# Redesigning a nanobody against an Actinomycetes DUF402 domain-containing protein

Target sequence: MTSDEPVTALPCDERVSILHNGRLRAASIRRGDVVAYDWGFHQDGAEHVQRTFVLLDEGLQVNQPVLFPPEQRGWWYRDLLTLAWDGADRRLLRTQDLWLDVIVGPPDHPYRLLDLDDYADAPADGRLSPDRAAEGLRRMQRFLDRRLNRRHDTTRSRPEFPPPLVEELRTAELPRDRRLLD

Starting nanobody, numbered sequentially like the target: EVQLVESGGGLVRAGGSLRLSCAASLRIFRSLSSTMGWFRQDPGKEREFVAAINLLFGTTSYPDSVKGRFTISKDNARNAVYLQMNNLKPEDTAVYYCAVGGFMGFEAEDIRYWGQGTQVTVSS

Co-folded model of the target and the binder:
């Protein structure tokens, strides 16, 4: 990142880079326990940009997929992750998907767990260690209890999801990694 | 181990049709967080995106070069995706590869698993 970037980081923001599934992403920033990053892809003759938010303490990421069909526009997608900081200065975050996903629709729609049966097979298939698989389930239970499993019927609102920092970062400008610019 | 087995390639005259099939393991089809699709490649060139289908929603995507002529579909009972190629042109000649990628984005560098490829040749 250079000092001439047009995006100004807020006082509590830190410049970080993210390496997601082995790919360095174009723009990212850390605010508190959230890292927000943008990544691009080409599909149907158009360029798309997807913003994604890593919840560092929970070991997962969320986004509103730009290619969801119209009926699911604005819905949230949650991925479970492994996370590791590269080096003591915590400037590079390595993440990798763990195949345990949730779709979160509006408050009056049930959330959907995806791929739980495939996750159950992963240790026997050698795709996950038993300890990592067990930790993934513990993180899933904590996420559900914290964000989605409410003591009250919340068909009119979902106050625990998304987190407030994610809402703030949805519209923030992110500093770009100049190494990824054409 | 994940296996992608393509079939249905061959020689066809311009204007003709072919249907490619890609059989995949049950693990791929149980993974609703995956996208399957097709790329093609001429010798000495990079692989070119041809078609994709999201396994959760069934939404499809195509480049302009094939839109309206090619149709991707899935068959959950057979754990397969198909590429119906109509009105074939000589420039469609290539090796066609089945591919599996993540939930969103279907670029060659994001593909997790590739098939071995099947040759399609369109004669004028």
């Amino acid at each position: 990142m250079t000092s001439d970037e047009p995006v100004t980081a807020l006082p509590c923001d830190e410049r970080v880079s993210i390496l997601h599934n082995g790919r360095l992403r174009a723009a990212s920033i850390r605010r508190g326990d959230v890292v927000a990053y943008d990544w691009g892809f080409h599909q149907d003759g158009a360029e798309h940009v997807q913003r994604t938010f890593v919840l560092l303490d929970e070991g997962l990421q969320v986004n509103q997929p730009v290619l969801f069909p119209p009926e699911q526009r604005g819905w949230w997608y949650r991925d479970l992750l492994t996370l590791a900081w590269d080096g003591a200065d915590r400037r590079l975050l390595r993440t990798q998907d763990l195949w345990l996903d949730v779709i979160v629709g509006p408050p009056d729609h049930p959330y959907r767990l995806l791929d739980l049966d495939d996750y159950a097979d992963a240790p026997a298939d050698g795709r996950l260690s038993p300890d990592r698989a067990a930790e993934g389930l513990r993180r899933m239970q904590r996420f559900l209890d914290r964000r989605l499993n409410r003591r009250h019927d919340t068909t009119r609102s979902r106050p625990e999801f998304p987190p407030p920092l994610v809402e703030e970062l949805r519209t923030a400008e992110l500093p770009r990694d100049r190494r990824l610019l054409d | 181990e994940v296996q992608l087995v393509e079939s249905g390639g061959g020689l066809v005259r311009a204007g003709g049709s072919l249907r490619l099939s890609c059989a995949a393991s049950l693990r791929i089809f149980r993974s609703l967080s995956s996208t399957m699709g097709w790329f093609r490649q001429d010798p000495g060139k990079e692989r070119e995106f041809v078609a994709a289908i999201n396994l959760l929603f069934g939404t499809t995507s195509y480049p302009d070069s094939v839109k309206g002529r090619f149709t991707i579909s899935k068959d959950n009972a057979r754990n397969a995706v198909y590429l119906q190629m109509n009105n074939l042109k000589p420039e469609d000649t290539a090796v066609y590869y089945c591919a599996v990628g993540g939930f969103m984005g279907f670029e060659a560098e994001d593909i997790r698993y590739w098939g071995q490829g099947t040759q399609v040749t369109v004669s004028s």

All structures and binding changes here are computed predictions, not measurements.

## Arg30 to Lys, Arg112 to Asp

Problem: Do Arg30 to Lys and Arg112 to Asp improve binding?

Solution: No, predicted binding falls. In the parent sequence, Arg30 in CDR1 forms a salt bridge with target Asp117, while the binder's Arg112 in CDR3 makes no lasting contact. The candidate cannot be placed reliably on the target, so either replacement could be responsible.

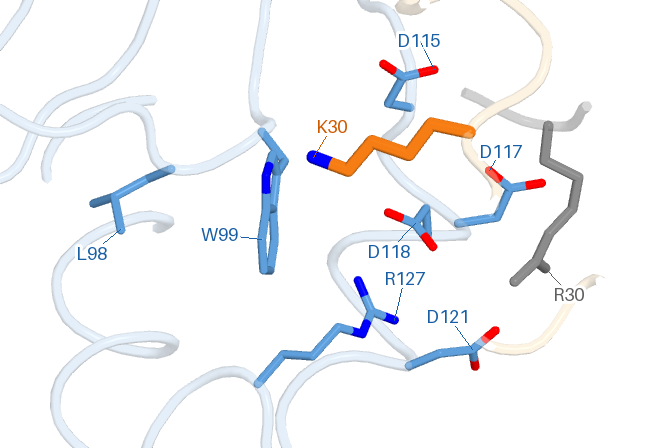
Arg30 to Lys, overlaid on the parent pose near target Asp115, Asp117 and Asp118, with the old side chain gray, the new orange and target residues blue. Here and below, any dashes link polar atoms that lie close in one sampled model; the text follows the consensus of the predictions, so the two can differ.

## Thr35 to Tyr, Leu55 to Met, Ala108 to Leu

Problem: Are Thr35 to Tyr, Leu55 to Met and Ala108 to Leu a gain or a loss?

Solution: A predicted loss. These residues, one in each CDR, have no consistent hold on the target, yet the candidate lacks a dependable pose. The contacts do not explain why.

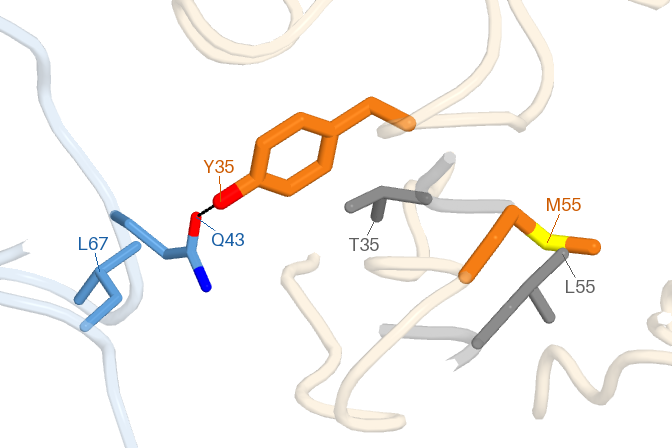
Thr35 to Tyr and Leu55 to Met, with target Gln43 and Leu67.

## Leu56 to Arg, Asp110 to Thr

Problem: Do Leu56 to Arg and Asp110 to Thr damage binding?

Solution: They do; modelled binding suffers. Leu56 in CDR2 rests against target Leu114, and Asp110 in CDR3 pairs with target Arg23. The new pose is uncertain, but adding charge at a hydrophobic contact and removing it from a salt bridge could each be costly.

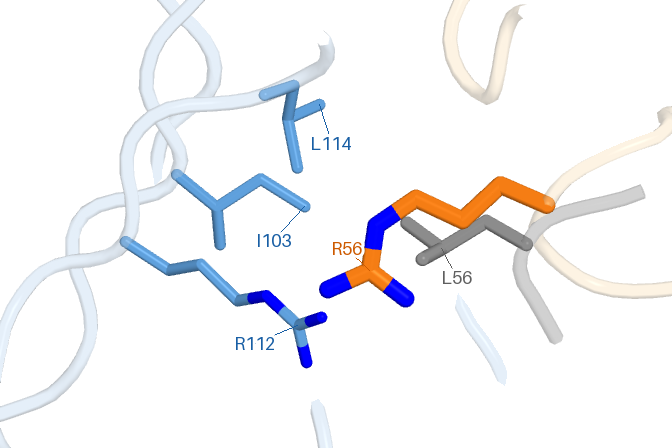
Leu56 to Arg, with target Ile103, Arg112 and Leu114.

## Leu56 to Ala, Phe57 to Ile, Glu109 to Asn

Problem: Would you expect Leu56 to Ala, Phe57 to Ile and Glu109 to Asn to destabilise the complex?

Solution: Yes, it is predicted to be less stable. In the parent, Leu56 meets target Leu114, Phe57 covers target Phe68, Pro69 and Gln72, and Glu109 lies against target Arg23. All three side chains shrink, plausibly weakening the packing, and no clear pose emerges.

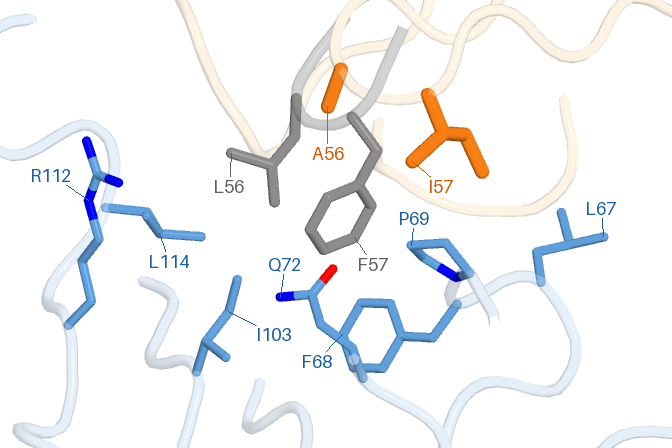
Phe57 to Ile and Leu56 to Ala, with target Phe68, Pro69, Gln72 and Leu114.

## Phe57 to Ser

Problem: True or false: does Phe57 to Ser make a weaker binder?

Solution: True, it is predicted to be far weaker, with no trustworthy pose. This lone replacement suggests that the CDR2 ring is an anchor: small, polar serine offers little surface for target Phe68 and Pro69.

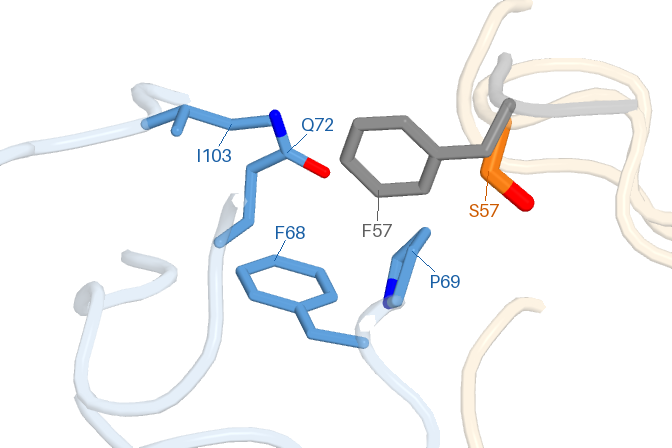
Phe57 to Ser, overlaid on the parent pose beside target Phe68, Pro69 and Gln72.

## Ser33 to Ala, Phe103 to Trp

Problem: Do Ser33 to Ala and Phe103 to Trp improve binding?

Solution: No, computed binding worsens. Ala33 in CDR1 keeps the backbone hydrogen bond to target Asp115 but loses the hydroxyl's bonds to Asp101 and Asp115. Trp103 in CDR3 still meets target Phe68 and Tyr77, while binder Arg27 leaves target Asp118. The missing hydroxyl may matter, but so may the bulkier ring.

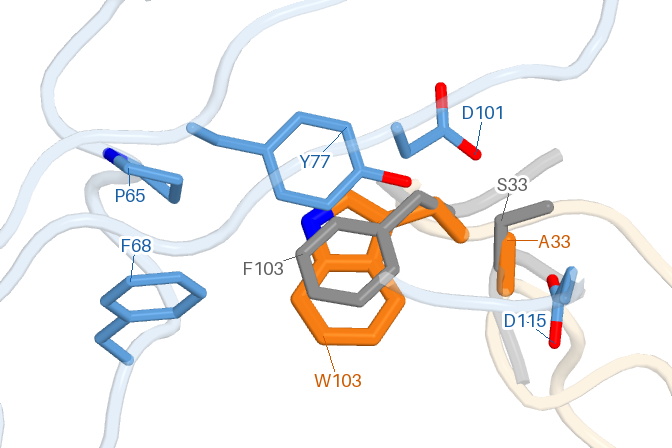
Phe103 to Trp and Ser33 to Ala, with target Phe68, Tyr77, Asp101 and Asp115.

## Phe103 to Leu

Problem: Is Phe103 to Leu a gain or a loss?

Solution: A loss, by prediction, and the pose becomes uncertain. Phe103 sits against target Phe68 and Tyr77. Leucine is also hydrophobic, so these aromatic neighbours probably favor the size and flat face of a phenyl ring.

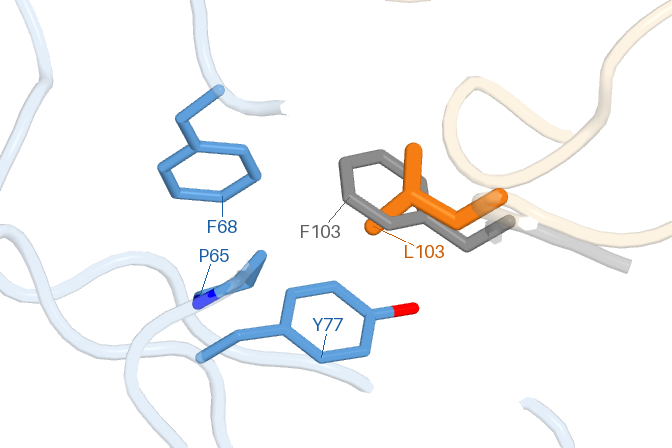
Phe103 to Leu, with target Pro65, Phe68 and Tyr77.

## Ser31 to Trp

Problem: Does Ser31 to Trp damage binding?

Solution: It doesn't; predicted binding improves. Ser31 only grazes target Asp115, whereas Trp31 makes backbone hydrogen bonds to Asp115 and Asp118. Binder Phe29 now meets target Asp118, Ala122 and Arg127, and binder Arg27 escapes the like charge of Arg127. Tryptophan seems to act indirectly, by reshaping CDR1. This candidate becomes the parent sequence.

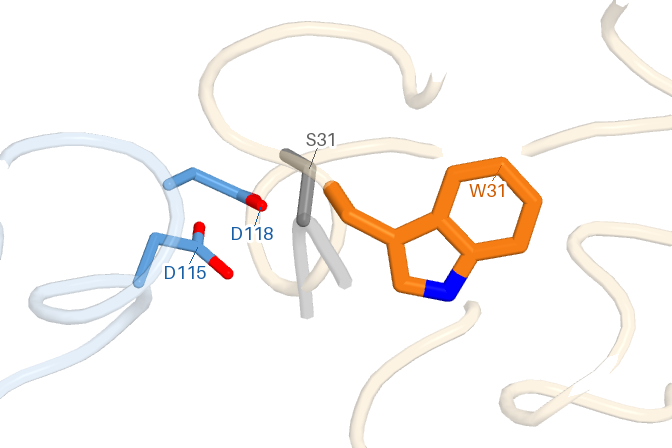
Ser31 to Trp, with target Asp115 and Asp118.

## Trp31 to Phe, Leu55 to Ile, Met104 to Phe

Problem: Would you expect Trp31 to Phe, Leu55 to Ile and Met104 to Phe to destabilise the complex?

Solution: No, modelled stability stays about the same. Phe31 loses the backbone bonds, and position 55 still has no lasting contact. In CDR3, Phe104 keeps methionine's contacts with target Trp39 and Pro65 but trades Phe41 and Gln50 for Tyr77. New salt bridges from binder Arg27 and Arg30 may offset the losses. The parent sequence stays.

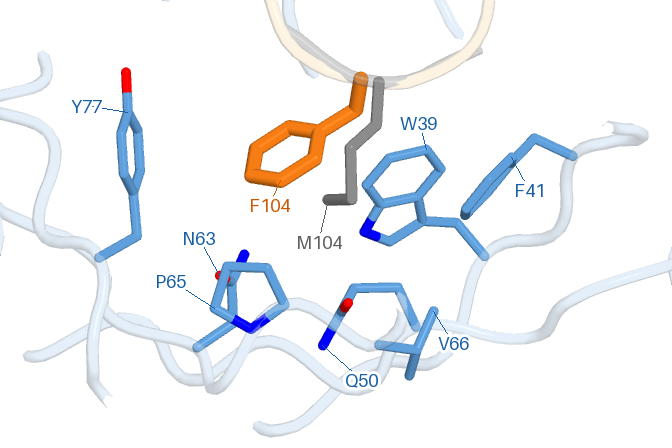
Met104 to Phe, with target Trp39, Phe41, Gln50, Pro65 and Tyr77.

## Ser33 to Asn, Phe57 to Arg, Phe103 to Ser

Problem: True or false: do Ser33 to Asn, Phe57 to Arg and Phe103 to Ser make a weaker binder?

Solution: True, predicted binding drops sharply, leaving no reliable pose. Both rings that flank target Phe68 give way to polar side chains, a likely cause. Asparagine may also disturb Ser33's hydrogen bonds to target Tyr77, Asp101 and Asp115.

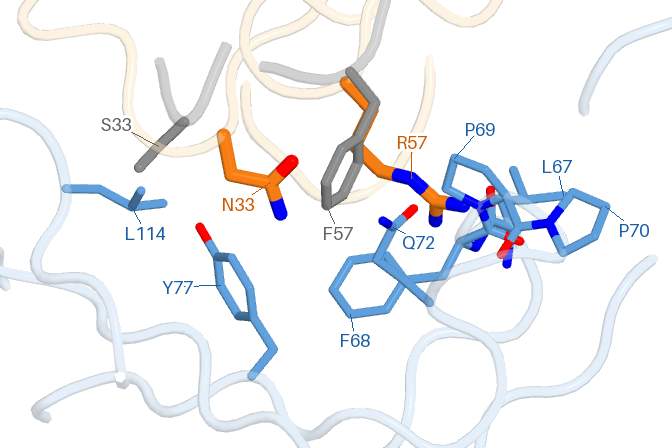
Ser33 to Asn and Phe57 to Arg, overlaid on the parent pose near target Phe68, Pro69 and Tyr77.

## Ser33 to Asp, Phe103 to His, Gly105 to Asp

Problem: Do Ser33 to Asp, Phe103 to His and Gly105 to Asp improve binding?

Solution: No, computed binding is much worse and the pose unresolved. Asp33 would bring negative charge beside target Asp101 and Asp115, and His103 offers target Phe68 a smaller, more polar ring. Gly105's backbone bond to target Gln43 is also at risk. The effects cannot be separated.

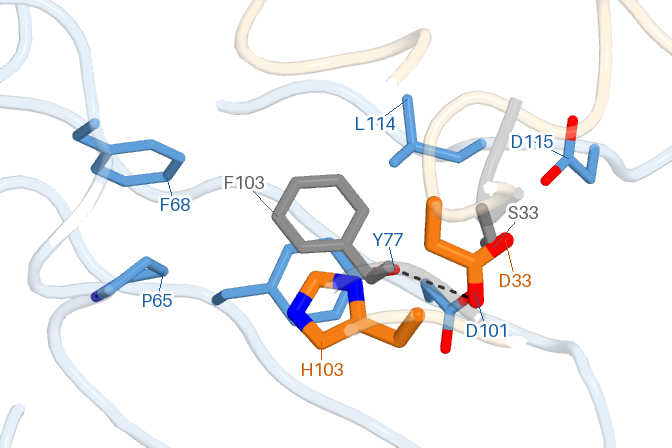
Ser33 to Asp and Phe103 to His, with target Phe68, Tyr77, Asp101 and Asp115.

## Phe29 to Tyr, Trp31 to Tyr

Problem: Are Phe29 to Tyr and Trp31 to Tyr a gain or a loss?

Solution: A large predicted loss. Phe29 nestles among target Trp99, Asp118, Tyr119, Ala122 and Arg127, but Tyr29 holds none of them. Tyr31 touches Asp118 without tryptophan's backbone bonds. The added hydroxyl may not fit at position 29, or CDR1 may shift without Trp31.

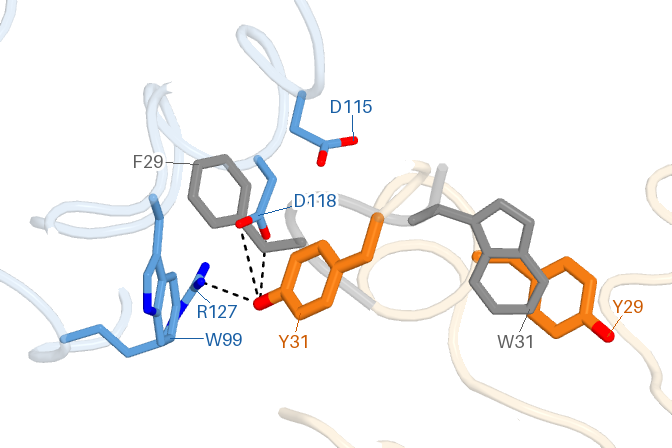
Phe29 to Tyr and Trp31 to Tyr, with the parent overlaid on the new pose near target Trp99, Asp115, Asp118 and Arg127.

## Gly105 to Asp

Problem: Does Gly105 to Asp damage binding?

Solution: It does; expected binding declines. The backbone hydrogen bond from this CDR3 position to target Gln43 disappears, and neighbouring Met104 loses target Trp39 and Gln50. Aspartate's charge or bulk probably displaces the loop.

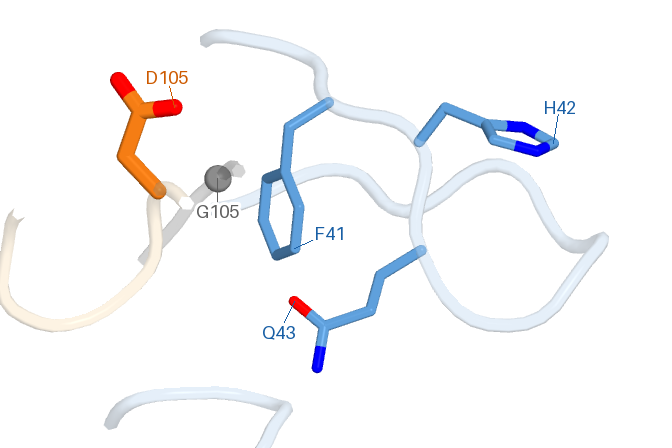
Gly105 to Asp, with target Phe41, His42 and Gln43.

## Phe57 to Tyr, Met104 to Gln

Problem: Would you expect Phe57 to Tyr and Met104 to Gln to destabilise the complex?

Solution: No, it is predicted to be more stable. Tyr57 preserves the ring's packing and adds a hydrogen bond to target Gln72. Gln104 gives up target Trp39, keeps Phe41 and Pro65, and hydrogen-bonds to Gln50 and the backbone of Val66 and Leu67. Both add polar bonds while retaining packing, so either could help. This is the new parent sequence.

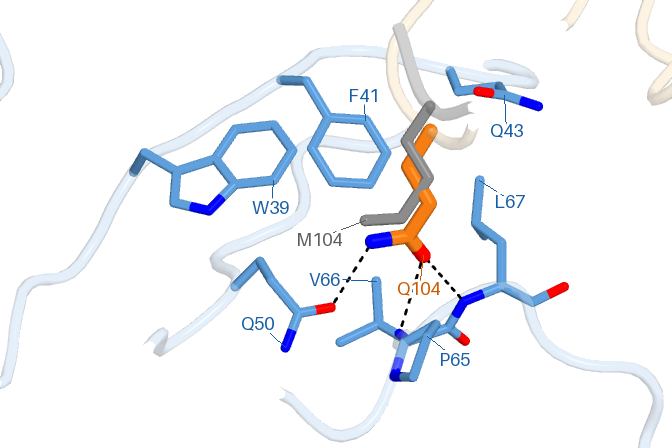
Met104 to Gln, with target Phe41, Gln50, Pro65, Val66 and Leu67.

## Trp31 to Ser, Gln104 to Leu

Problem: True or false: do Trp31 to Ser and Gln104 to Leu make a weaker binder?

Solution: True, much weaker in the prediction. Leu104 touches target Trp39, Gln50 and Pro65 but cannot make glutamine's hydrogen bonds. Ser31 bonds to target Asp115, which Trp31 only brushes in this parent. However, binder Arg30 loses target Asp97, Leu98 and Trp99, and binder Arg27 again approaches target Arg127. This fits a loop-shaping role for tryptophan, though Leu104 may contribute.

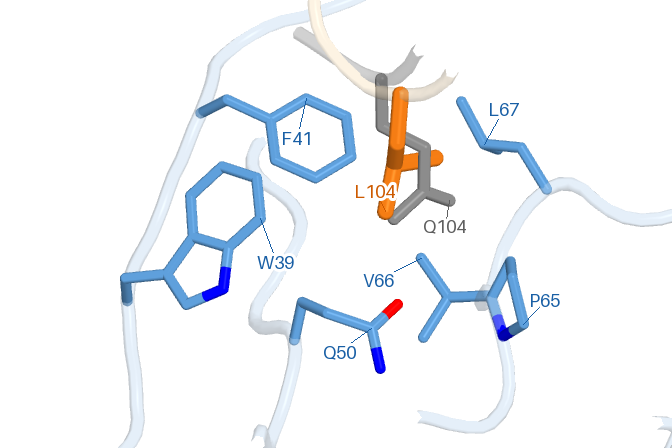
Gln104 to Leu, with target Trp39, Gln50, Pro65, Val66 and Leu67.

## Arg30 to Thr, Gln104 to Phe, Gly105 to Ser

Problem: Do Arg30 to Thr, Gln104 to Phe and Gly105 to Ser improve binding?

Solution: Yes, predicted binding rises. Thr30 stays against target Trp99 but gives up arginine's salt bridges to Asp97 and Asp101. Phe104 trades glutamine's hydrogen bonds for packing against target Leu67 and Phe68, while Ser105 makes no lasting contact. Binder Phe29 gains target Asp118 and Leu128, and binder Ser33 loses its bonds to target Tyr77 and Asp101. Better packing may outweigh the lost polar bonds, though no single replacement can take credit. All three enter the parent sequence.

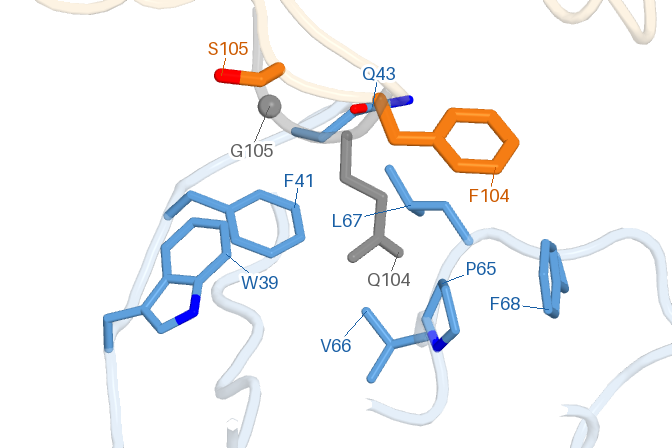
Gln104 to Phe and Gly105 to Ser, with target Phe41, Gln43, Leu67 and Phe68.

## Ile28 to Gln, Glu107 to Gln

Problem: Are Ile28 to Gln and Glu107 to Gln a gain or a loss?

Solution: A modelled loss. Position 28 in CDR1 only skims the target either way. In CDR3, Gln107 exchanges a salt bridge with target Arg23 for contact with Phe41 and a hydrogen bond to the His42 backbone. The lost charge pair is a plausible cause, although binder Thr30 also leaves target Trp99.

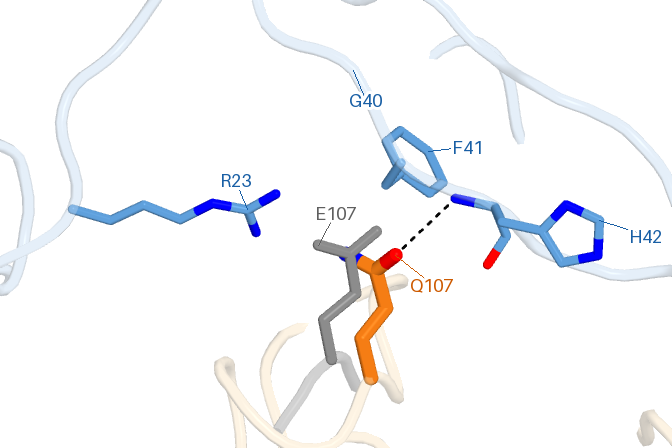
Glu107 to Gln, with target Arg23, Phe41 and His42.

## What this target wants from a binder

The best design carries Thr30, Trp31, Tyr57, Phe104 and Ser105. It is predicted to bind far better than the starting nanobody, with a confidently modelled interface.

Final sequence: EVQLVESGGGLVRAGGSLRLSCAASLRIFTWLSSTMGWFRQDPGKEREFVAAINLLYGTTSYPDSVKGRFTISKDNARNAVYLQMNNLKPEDTAVYYCAVGGFFSFEAEDIRYWGQGTQVTVSS

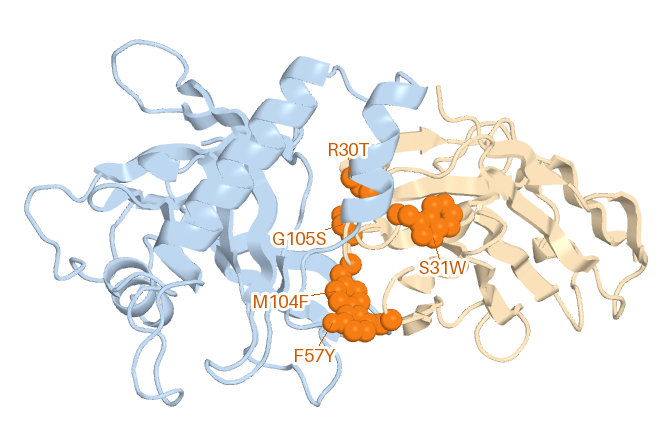
The final complex, with the target pale blue, the binder pale orange and side chains that differ from the start as orange spheres.

The predictions favor aromatic packing around target Phe68, supplied by binder Tyr57, Phe103 and Phe104. Serine at 57 and leucine at 103 each lower predicted binding on their own. Position 104 is more flexible, with glutamine and phenylalanine both appearing in improved candidates.

In CDR1, they favor Phe29 in the pocket between target Trp99 and Leu128, Trp31 apparently shaping the loop, and a small, neutral Ser33 beside target Asp101 and Asp115. Elsewhere, they support keeping hydrophobic Leu56 against target Leu114 and acidic Glu107 and Asp110 facing target Arg23, though these positions change only in combinations.

The predictions argue against removing the rings at 57 and 103, placing aspartate at 105, or combining tyrosines at 29 and 31.